# Mutating a nanobody against a Caudoviricetes endonuclease

The target, an endonuclease from Caudoviricetes: MLELIQDARNREPNCALYLYYIPRESLYYIADHHLKVKMPDGSWKEHLRYIDCFNPSNTYARSLDMFKVDRWQVLTASEAREFYETGNLPL

The starting nanobody, numbered sequentially rather than by an antibody scheme: QVQLQESGGGLVQAGGSLRLSCVASGRTSRYYIDVWFRQAPGKERKFVAAIRKAGTIYAESVKGRFTISRDNAKNTVHLQMNSLKPEDTAVYYCHSLDLDTARDYWGKGTQVTVSS

The predicted pose of the binder on its target:
């Protein structure tokens, strides 16, 4: 997940970032990526807080290591806009 | 600054219809996802319908009864509510997500009351 975020930042720096979940074709905006959660073992893990773009009552938090990266994409603001306009992901 | 204002709420008998409007002002981007929510007393806010250029999405409880539409020239989103039921009683909120900034905006809400 961190590599996907870095790749999106390289494509378009200083923009809002989005998550796309491939199996359900669902789009989320990343509301917080500085969220640290203390684990039962005393360590801190970084989480993404993300919100469904089409149902913003659905808010989620997941640790970066729990993302199955073959099922997720990180989109830039321009890529999310293209998906909004066409229904297709940019390649 | 983006501002959203709902209108068209009121009291209606079961089986009746209402048309809600949400007028946006102060928009600086052209790319928004617009959503209607509702909140019944003592309950959490629930999704009703969303509209984007590529299509519409409805909550299962309103499919076939409610229709969301958008008039981009007037910066207005509508919710046509038909075959209203007492369980549709709620404050209805419009919500808008700016895709360029990922900032969201909420209206103040409009009350819909459906009597049996």
């Amino acid at each position: 997940m961190l590599e996907l975020i870095q790749d999106a930042r390289n494509r378009e720096p200083n923009c809002a970032l989005y998550l796309y979940y491939i199996p359900r074709e669902s789009l989320y905006y990343i509301a917080d990526h500085h969220l640290k959660v203390k684990m039962p073992d005393g360590s801190w893990k970084e989480h993404l807080r993300y919100i469904d773009c089409f149902n913003p009552s659905n808010t989620y938090a997941r640790s970066l290591d729990m993302f199955k990266v073959d099922r997720w994409q990180v989109l830039t603001a321009s890529e999310a806009r293209e998906f909004y306009e066409t229904g297709n992901l940019p390649l | 600054q983006v501002q959203l204002q709902e209108s068209g709420g009121g009291l209606v008998q079961a089986g009746g219809s209402l048309r809600l409007s949400c007028v946006a002002s102060g928009r600086t981007s052209r790319y928004y996802i617009d959503v209607w929510f509702r909140q019944a007393p003592g309950k959490e806010r629930k999704f009703v319908a969303a509209i984007r250029k590529a299509g519409t999405i409805y909550a299962e409880s309103v499919k076939g009864r409610f229709t969301i539409s958008r008039d981009n020239a007037k910066n207005t989103v509508h919710l046509q509510m038909n075959s209203l039921k007492p369980e549709d009683t709620a404050v209805y909120y419009c919500h808008s997500l700016d895709l360029d900034t990922a900032r969201d905006y909420w209206g103040k809400g409009t009350q819909v009351t459906v009597s049996s």

Every structure here is predicted, and every outcome comes from comparing computed interfaces, with nothing measured.

## Isoleucine 33 to methionine, aspartate 104 to tyrosine

Would you expect these mutations in CDR1 and CDR3 to loosen the binder's hold? Yes, the predicted hold loosens, so the starting design remains the incumbent. Neither design docks reliably enough for contacts to explain why.

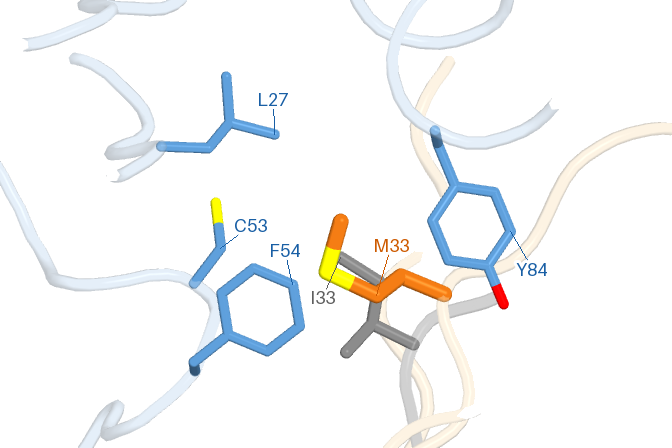
Isoleucine 33 to methionine, old side chain gray and new orange, with target Cys53, Phe54 and Tyr84 in blue. Only one of the repeated predictions is pictured each time, with dashes for its possible hydrogen bonds; the text follows the consensus of the predictions, so the two can differ.

## Arginine 52 to tyrosine, leucine 99 to tyrosine

Do tyrosines in CDR2 and CDR3 hurt or help? Together they hurt predicted binding. The binder's placement is still uncertain, and so is the cause.

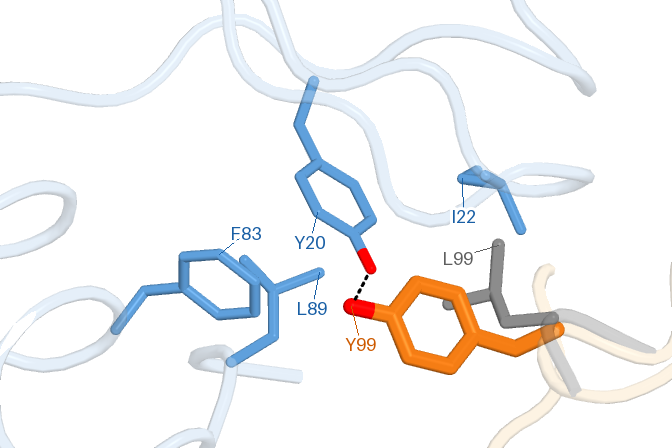
Leucine 99 to tyrosine near target Tyr20, Ile22 and Phe83, with the old binder laid onto the new pose.

## Arginine 52 to lysine, leucine 97 to isoleucine

Is the binder improved by two conservative mutations? It appears not; predicted binding worsens. Again there is no dependable interface to interpret.

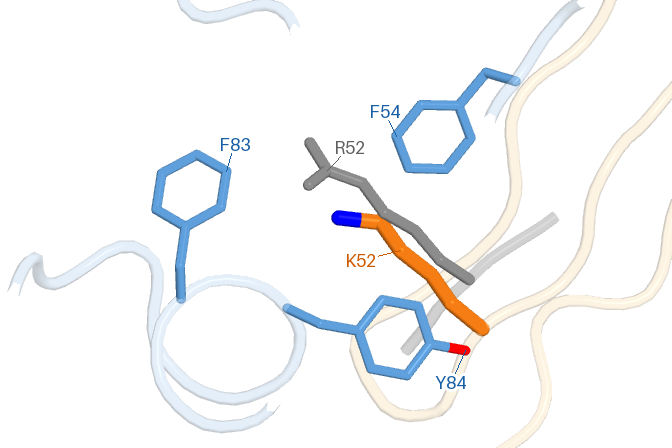
Arginine 52 to lysine, with target Phe54, Phe83 and Tyr84.

## Arginine 52 to tyrosine, lysine 53 to asparagine

Does replacing two positive charges in CDR2 weaken or strengthen the association? It strengthens it in the prediction, and this variant becomes the incumbent.

A credible pose now emerges. The binder's Tyr52 lies against target Phe54 and Tyr84, while its Asn53 touches target Tyr84 and hydrogen bonds to Glu85. This aromatic patch plausibly prefers a ring and a compact amide to two long cations, though neither mutation can be credited alone.

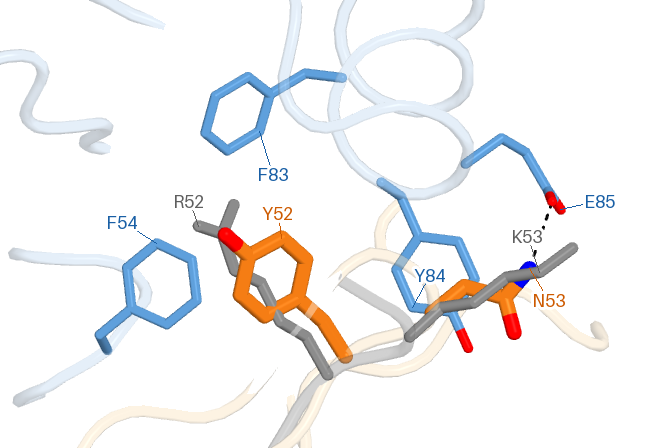
Arginine 52 to tyrosine and lysine 53 to asparagine, with target Phe54, Tyr84 and Glu85.

## Alanine 102 to glycine

How does this CDR3 variant stack up against the incumbent? Behind it, on predicted binding. Alanine rests on target Tyr29, whereas glycine only grazes it, and the binder's Leu97 loses that ring too. The missing methyl group and a floppier loop may both matter.

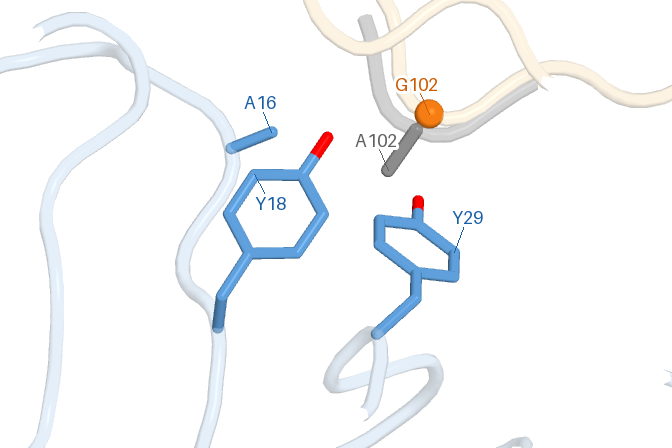
Alanine 102 to glycine, with target Ala16, Tyr18 and Tyr29.

## Tyrosine 31 to asparagine

Would you expect this CDR1 mutation to loosen the hold? Yes, the predicted hold loosens sharply. Tyrosine spans Arg81, Tyr84 and Glu85 on a target helix; with asparagine, the binder has no reliable placement. A short amide probably cannot cover the same surface.

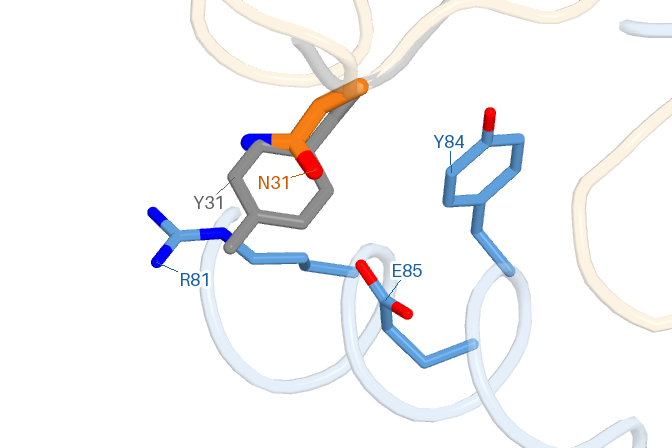
Tyrosine 31 to asparagine, with target Arg81, Tyr84 and Glu85.

## Valine 35 to tyrosine, aspartate 104 to glutamate

Can you say whether these larger side chains hurt or help? They hurt predicted binding. The binder's Tyr35 gives up valine's contact with target Phe54, reaching Pro56 and hydrogen bonding to the Cys53 backbone, while its Glu104 hydrogen bonds to target Tyr29.

However, binder Phe37 leaves target Asn55, and binder His95 and Trp106 leave target Pro56. The new bonds apparently fail to repay the lost packing.

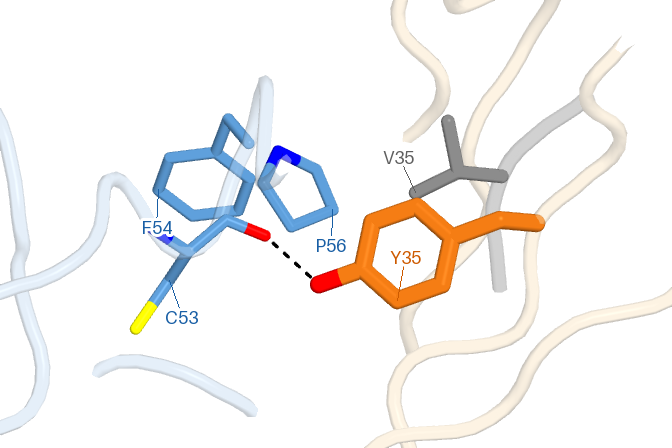
Valine 35 to tyrosine, with target Cys53, Phe54 and Pro56.

## Isoleucine 33 to tryptophan

Is the binder improved by more bulk in CDR1? It appears not; predicted binding worsens greatly. Isoleucine sits against target Phe54, but tryptophan leaves no trustworthy pose, suggesting too little room for its double ring.

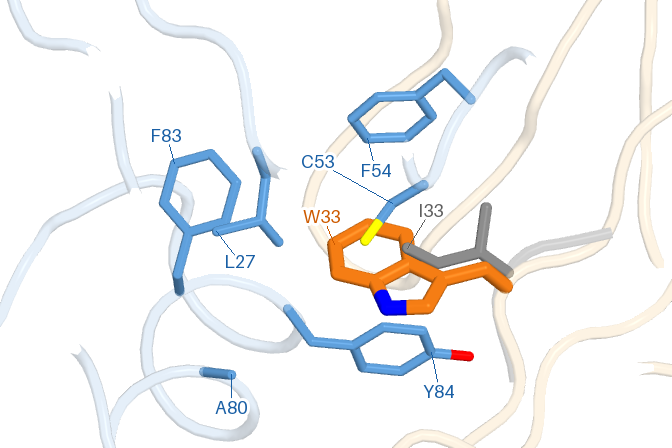
Isoleucine 33 to tryptophan, with target Cys53, Phe54, Phe83 and Tyr84.

## Isoleucine 57 to leucine

Does this CDR2 mutation weaken or strengthen the association? It is predicted to do neither, so the incumbent stays. Both isomers touch target Phe54, which seems indifferent to where the side chain branches.

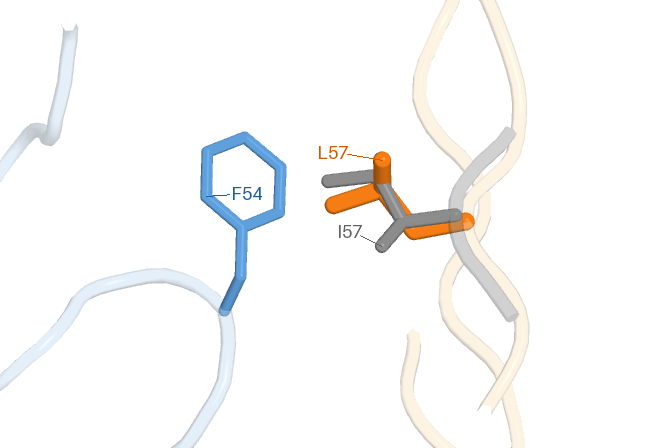
Isoleucine 57 to leucine, with target Phe54.

## Tyrosine 52 to glutamate, leucine 99 to isoleucine

How does this pair compare with the incumbent? It falls far behind in predicted binding, and the pose becomes uncertain.

In the incumbent, binder Leu99 nestles among target Tyr18, Ala80 and Tyr84, and binder Tyr52 covers target Phe54 and Tyr84. A charge against those rings could be costly, as could reshaping the leucine; this variant cannot separate the two.

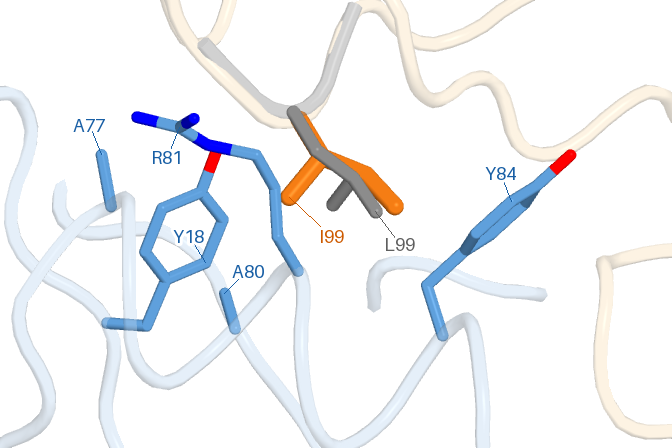
Leucine 99 to isoleucine near target Tyr18, Ala80 and Tyr84, with the variant laid onto the earlier pose.

## Asparagine 53 to arginine, leucine 97 to isoleucine

Would you expect these mutations to loosen the hold? Yes, the modelled hold is far looser, with no convincing pose. Asparagine supplies a hydrogen bond to target Glu85, and leucine contacts target Tyr29 and Cys53. Disturbing either could be responsible, however attractive arginine beside a glutamate may sound.

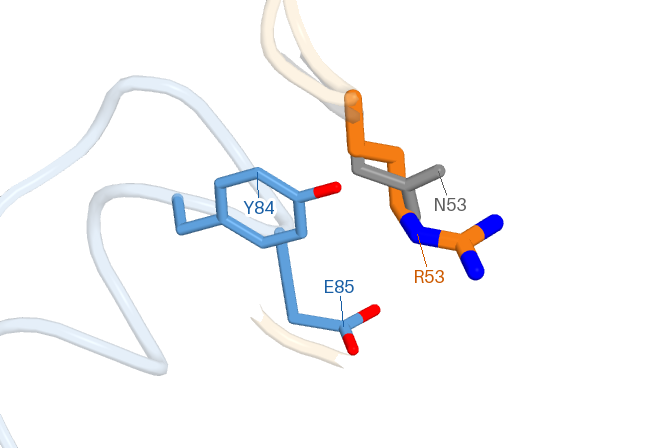
Asparagine 53 to arginine, with target Tyr84 and Glu85.

## Asparagine 53 to tryptophan

Does a large aromatic here hurt or help? It hurts predicted binding. Tryptophan lies on target Arg81 and Tyr84 but forfeits the hydrogen bond to Glu85. The binder's Tyr32 and Ala54 also lose their backbone hydrogen bonds to target Tyr84, as though the bulk displaces both loops.

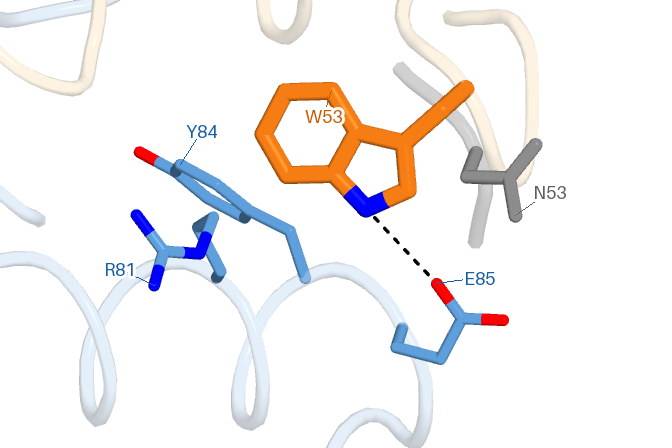
Asparagine 53 to tryptophan, with target Arg81, Tyr84 and Glu85.

## Isoleucine 57 to histidine

Is the binder improved by a polar ring here? It appears not; predicted binding hardly changes, and isoleucine stays. Histidine keeps the contact with target Phe54, as leucine does, suggesting a tolerant position.

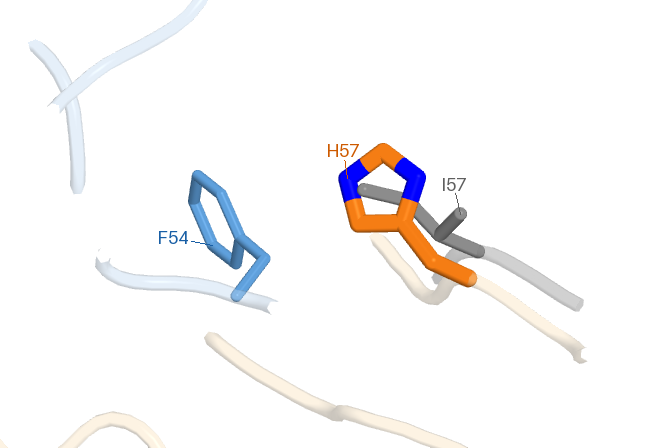
Isoleucine 57 to histidine, with target Phe54.

## Aspartate 104 to serine

Does this CDR3 mutation weaken or strengthen the association? It strengthens the predicted association and is carried forward.

Aspartate only brushes target Tyr29 and Pro56, and serine only Tyr29. Binder Ile33 gains contact with target Tyr84, but that also happens in variants that bring no benefit. The contacts therefore explain little; shedding an unpartnered charge near the interface is one possibility.

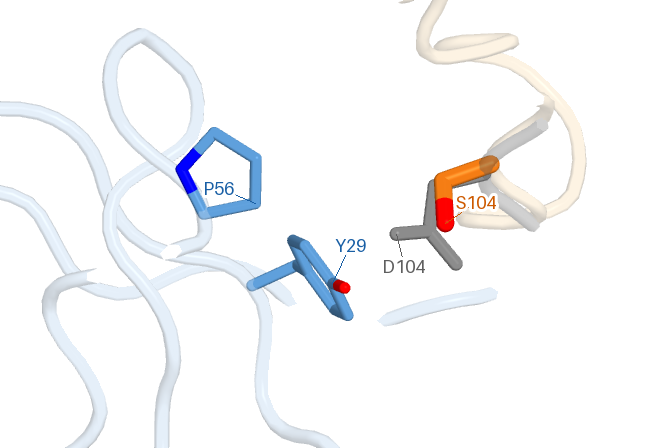
Aspartate 104 to serine, with target Tyr29 and Pro56.

## Tyrosine 52 to phenylalanine, alanine 54 to tryptophan

How does this CDR2 variant stack up against the new incumbent? Far behind, on predicted binding. Phenylalanine retains tyrosine's aromatic partners, and tryptophan spreads along the target from Phe83 to Gly87.

Yet alanine's backbone-to-backbone bond with target Tyr84 gives way to different hydrogen bonds, and binder Ile57 leaves target Phe54. The loop may be shifting unfavorably, although the lost hydroxyl could also contribute.

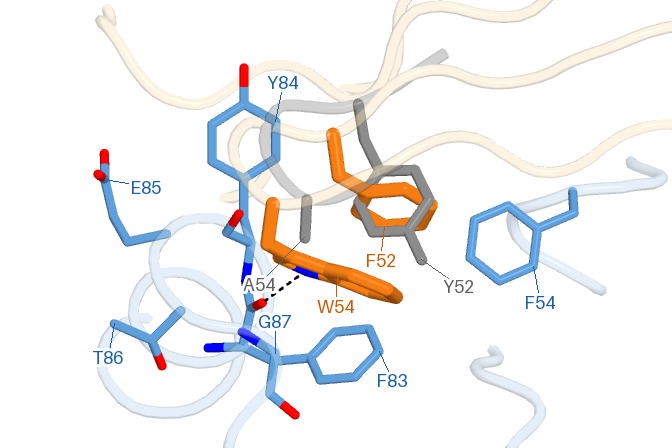
Tyrosine 52 to phenylalanine and alanine 54 to tryptophan, with target Phe54 and Phe83 through Gly87.

## Leucine 97 to phenylalanine

Would you expect a ring at this CDR3 position to loosen the hold? No, the predicted hold tightens greatly, giving a new incumbent.

Leucine touches target Tyr29 and Cys53; phenylalanine lies against Cys53 and Pro56. The binder's Ile33 and Leu99 now reach target Cys53 too. Aromatic rings pack well on proline, and this one seems to complete a hydrophobic cluster, even though binder Phe37 and Trp106 lose target Pro56.

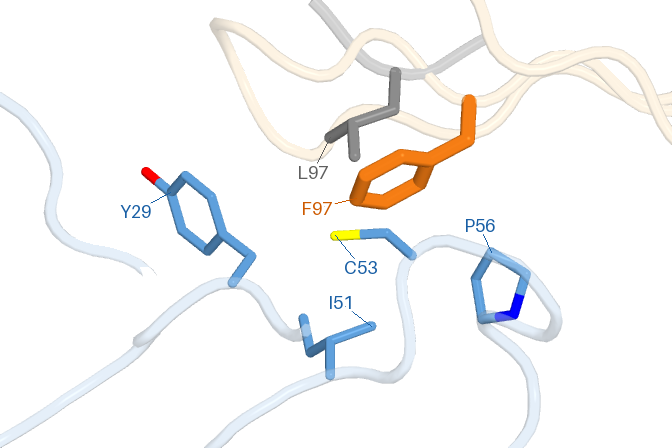
Leucine 97 to phenylalanine, with target Tyr29, Cys53 and Pro56.

## Leucine 99 to isoleucine

Does moving one methyl branch hurt or help? It hurts predicted binding badly. The backbone hydrogen bond to target Tyr18 survives, as do contacts with Ala80 and Tyr84, but this residue's packing against Tyr18 and Cys53 disappears. The site appears to select for shape as well as hydrophobicity.

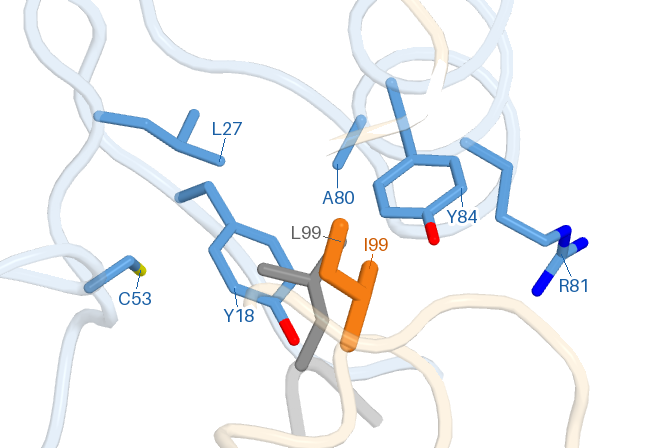
Leucine 99 to isoleucine, with target Tyr18, Cys53, Ala80 and Tyr84.

## Asparagine 53 to proline, phenylalanine 97 to leucine

Is the binder improved by this combination? It appears not; predicted binding is much worse. Proline makes no hydrogen bond to target Glu85, leucine misses target Pro56, and binder Leu99 loses target Cys53. Undoing the phenylalanine probably costs a good deal, while proline's share is unknown.

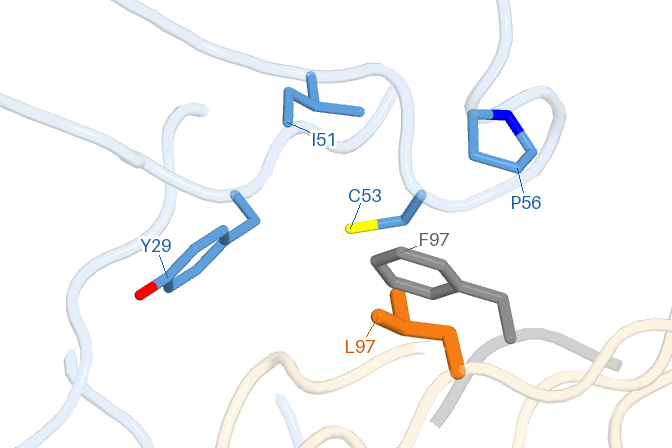
Phenylalanine 97 to leucine, with target Tyr29, Cys53 and Pro56.

## Alanine 54 to leucine

Does this CDR2 mutation weaken or strengthen the association? It weakens it severely in the prediction. Leucine touches target Tyr84 and Thr86, but alanine's backbone bond to Tyr84 is gone, along with the bond from binder Asn53 to target Glu85. As with tryptophan, bulk here seems to unseat the loop.

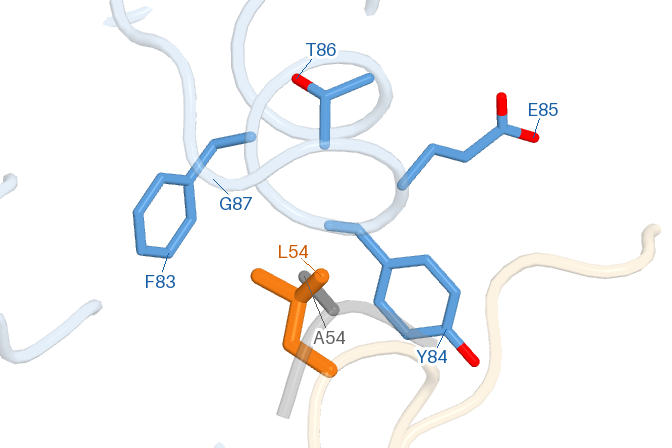
Alanine 54 to leucine, with target Tyr84, Glu85 and Thr86.

## What this target wants from a binder

The best design combines arginine 52 to tyrosine, lysine 53 to asparagine, leucine 97 to phenylalanine and aspartate 104 to serine. It docks confidently and is predicted to bind far better than the start.

Its sequence: QVQLQESGGGLVQAGGSLRLSCVASGRTSRYYIDVWFRQAPGKERKFVAAIYNAGTIYAESVKGRFTISRDNAKNTVHLQMNSLKPEDTAVYYCHSFDLDTARSYWGKGTQVTVSS

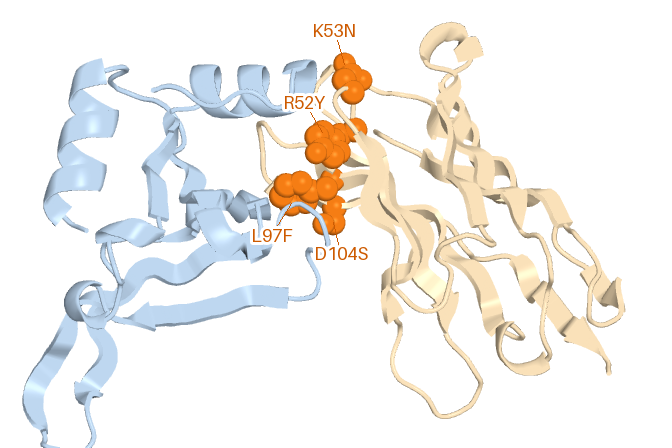
The final complex, target pale blue and binder pale orange, with mutated side chains as orange spheres.

The predictions favor close hydrophobic packing around target Cys53, Phe54, Pro56 and Tyr84. On the binder, that means aromatics at 31, 52 and 97, a moderately sized isoleucine at 33, and leucine's particular shape at 99. They also favor a compact CDR2, with Asn53 hydrogen bonding to target Glu85 and a small Ala54 bringing its backbone to target Tyr84. In CDR3, Ala102 covers target Tyr29, serine is preferred to aspartate at 104, and the untested Asp100 forms a salt bridge with target Arg81.

Binder position 57 tolerates some variety. The predictions discourage bulk at 33, 53 and 54, trimming at 31 and 102, and adding contacts at the expense of existing packing or backbone hydrogen bonds.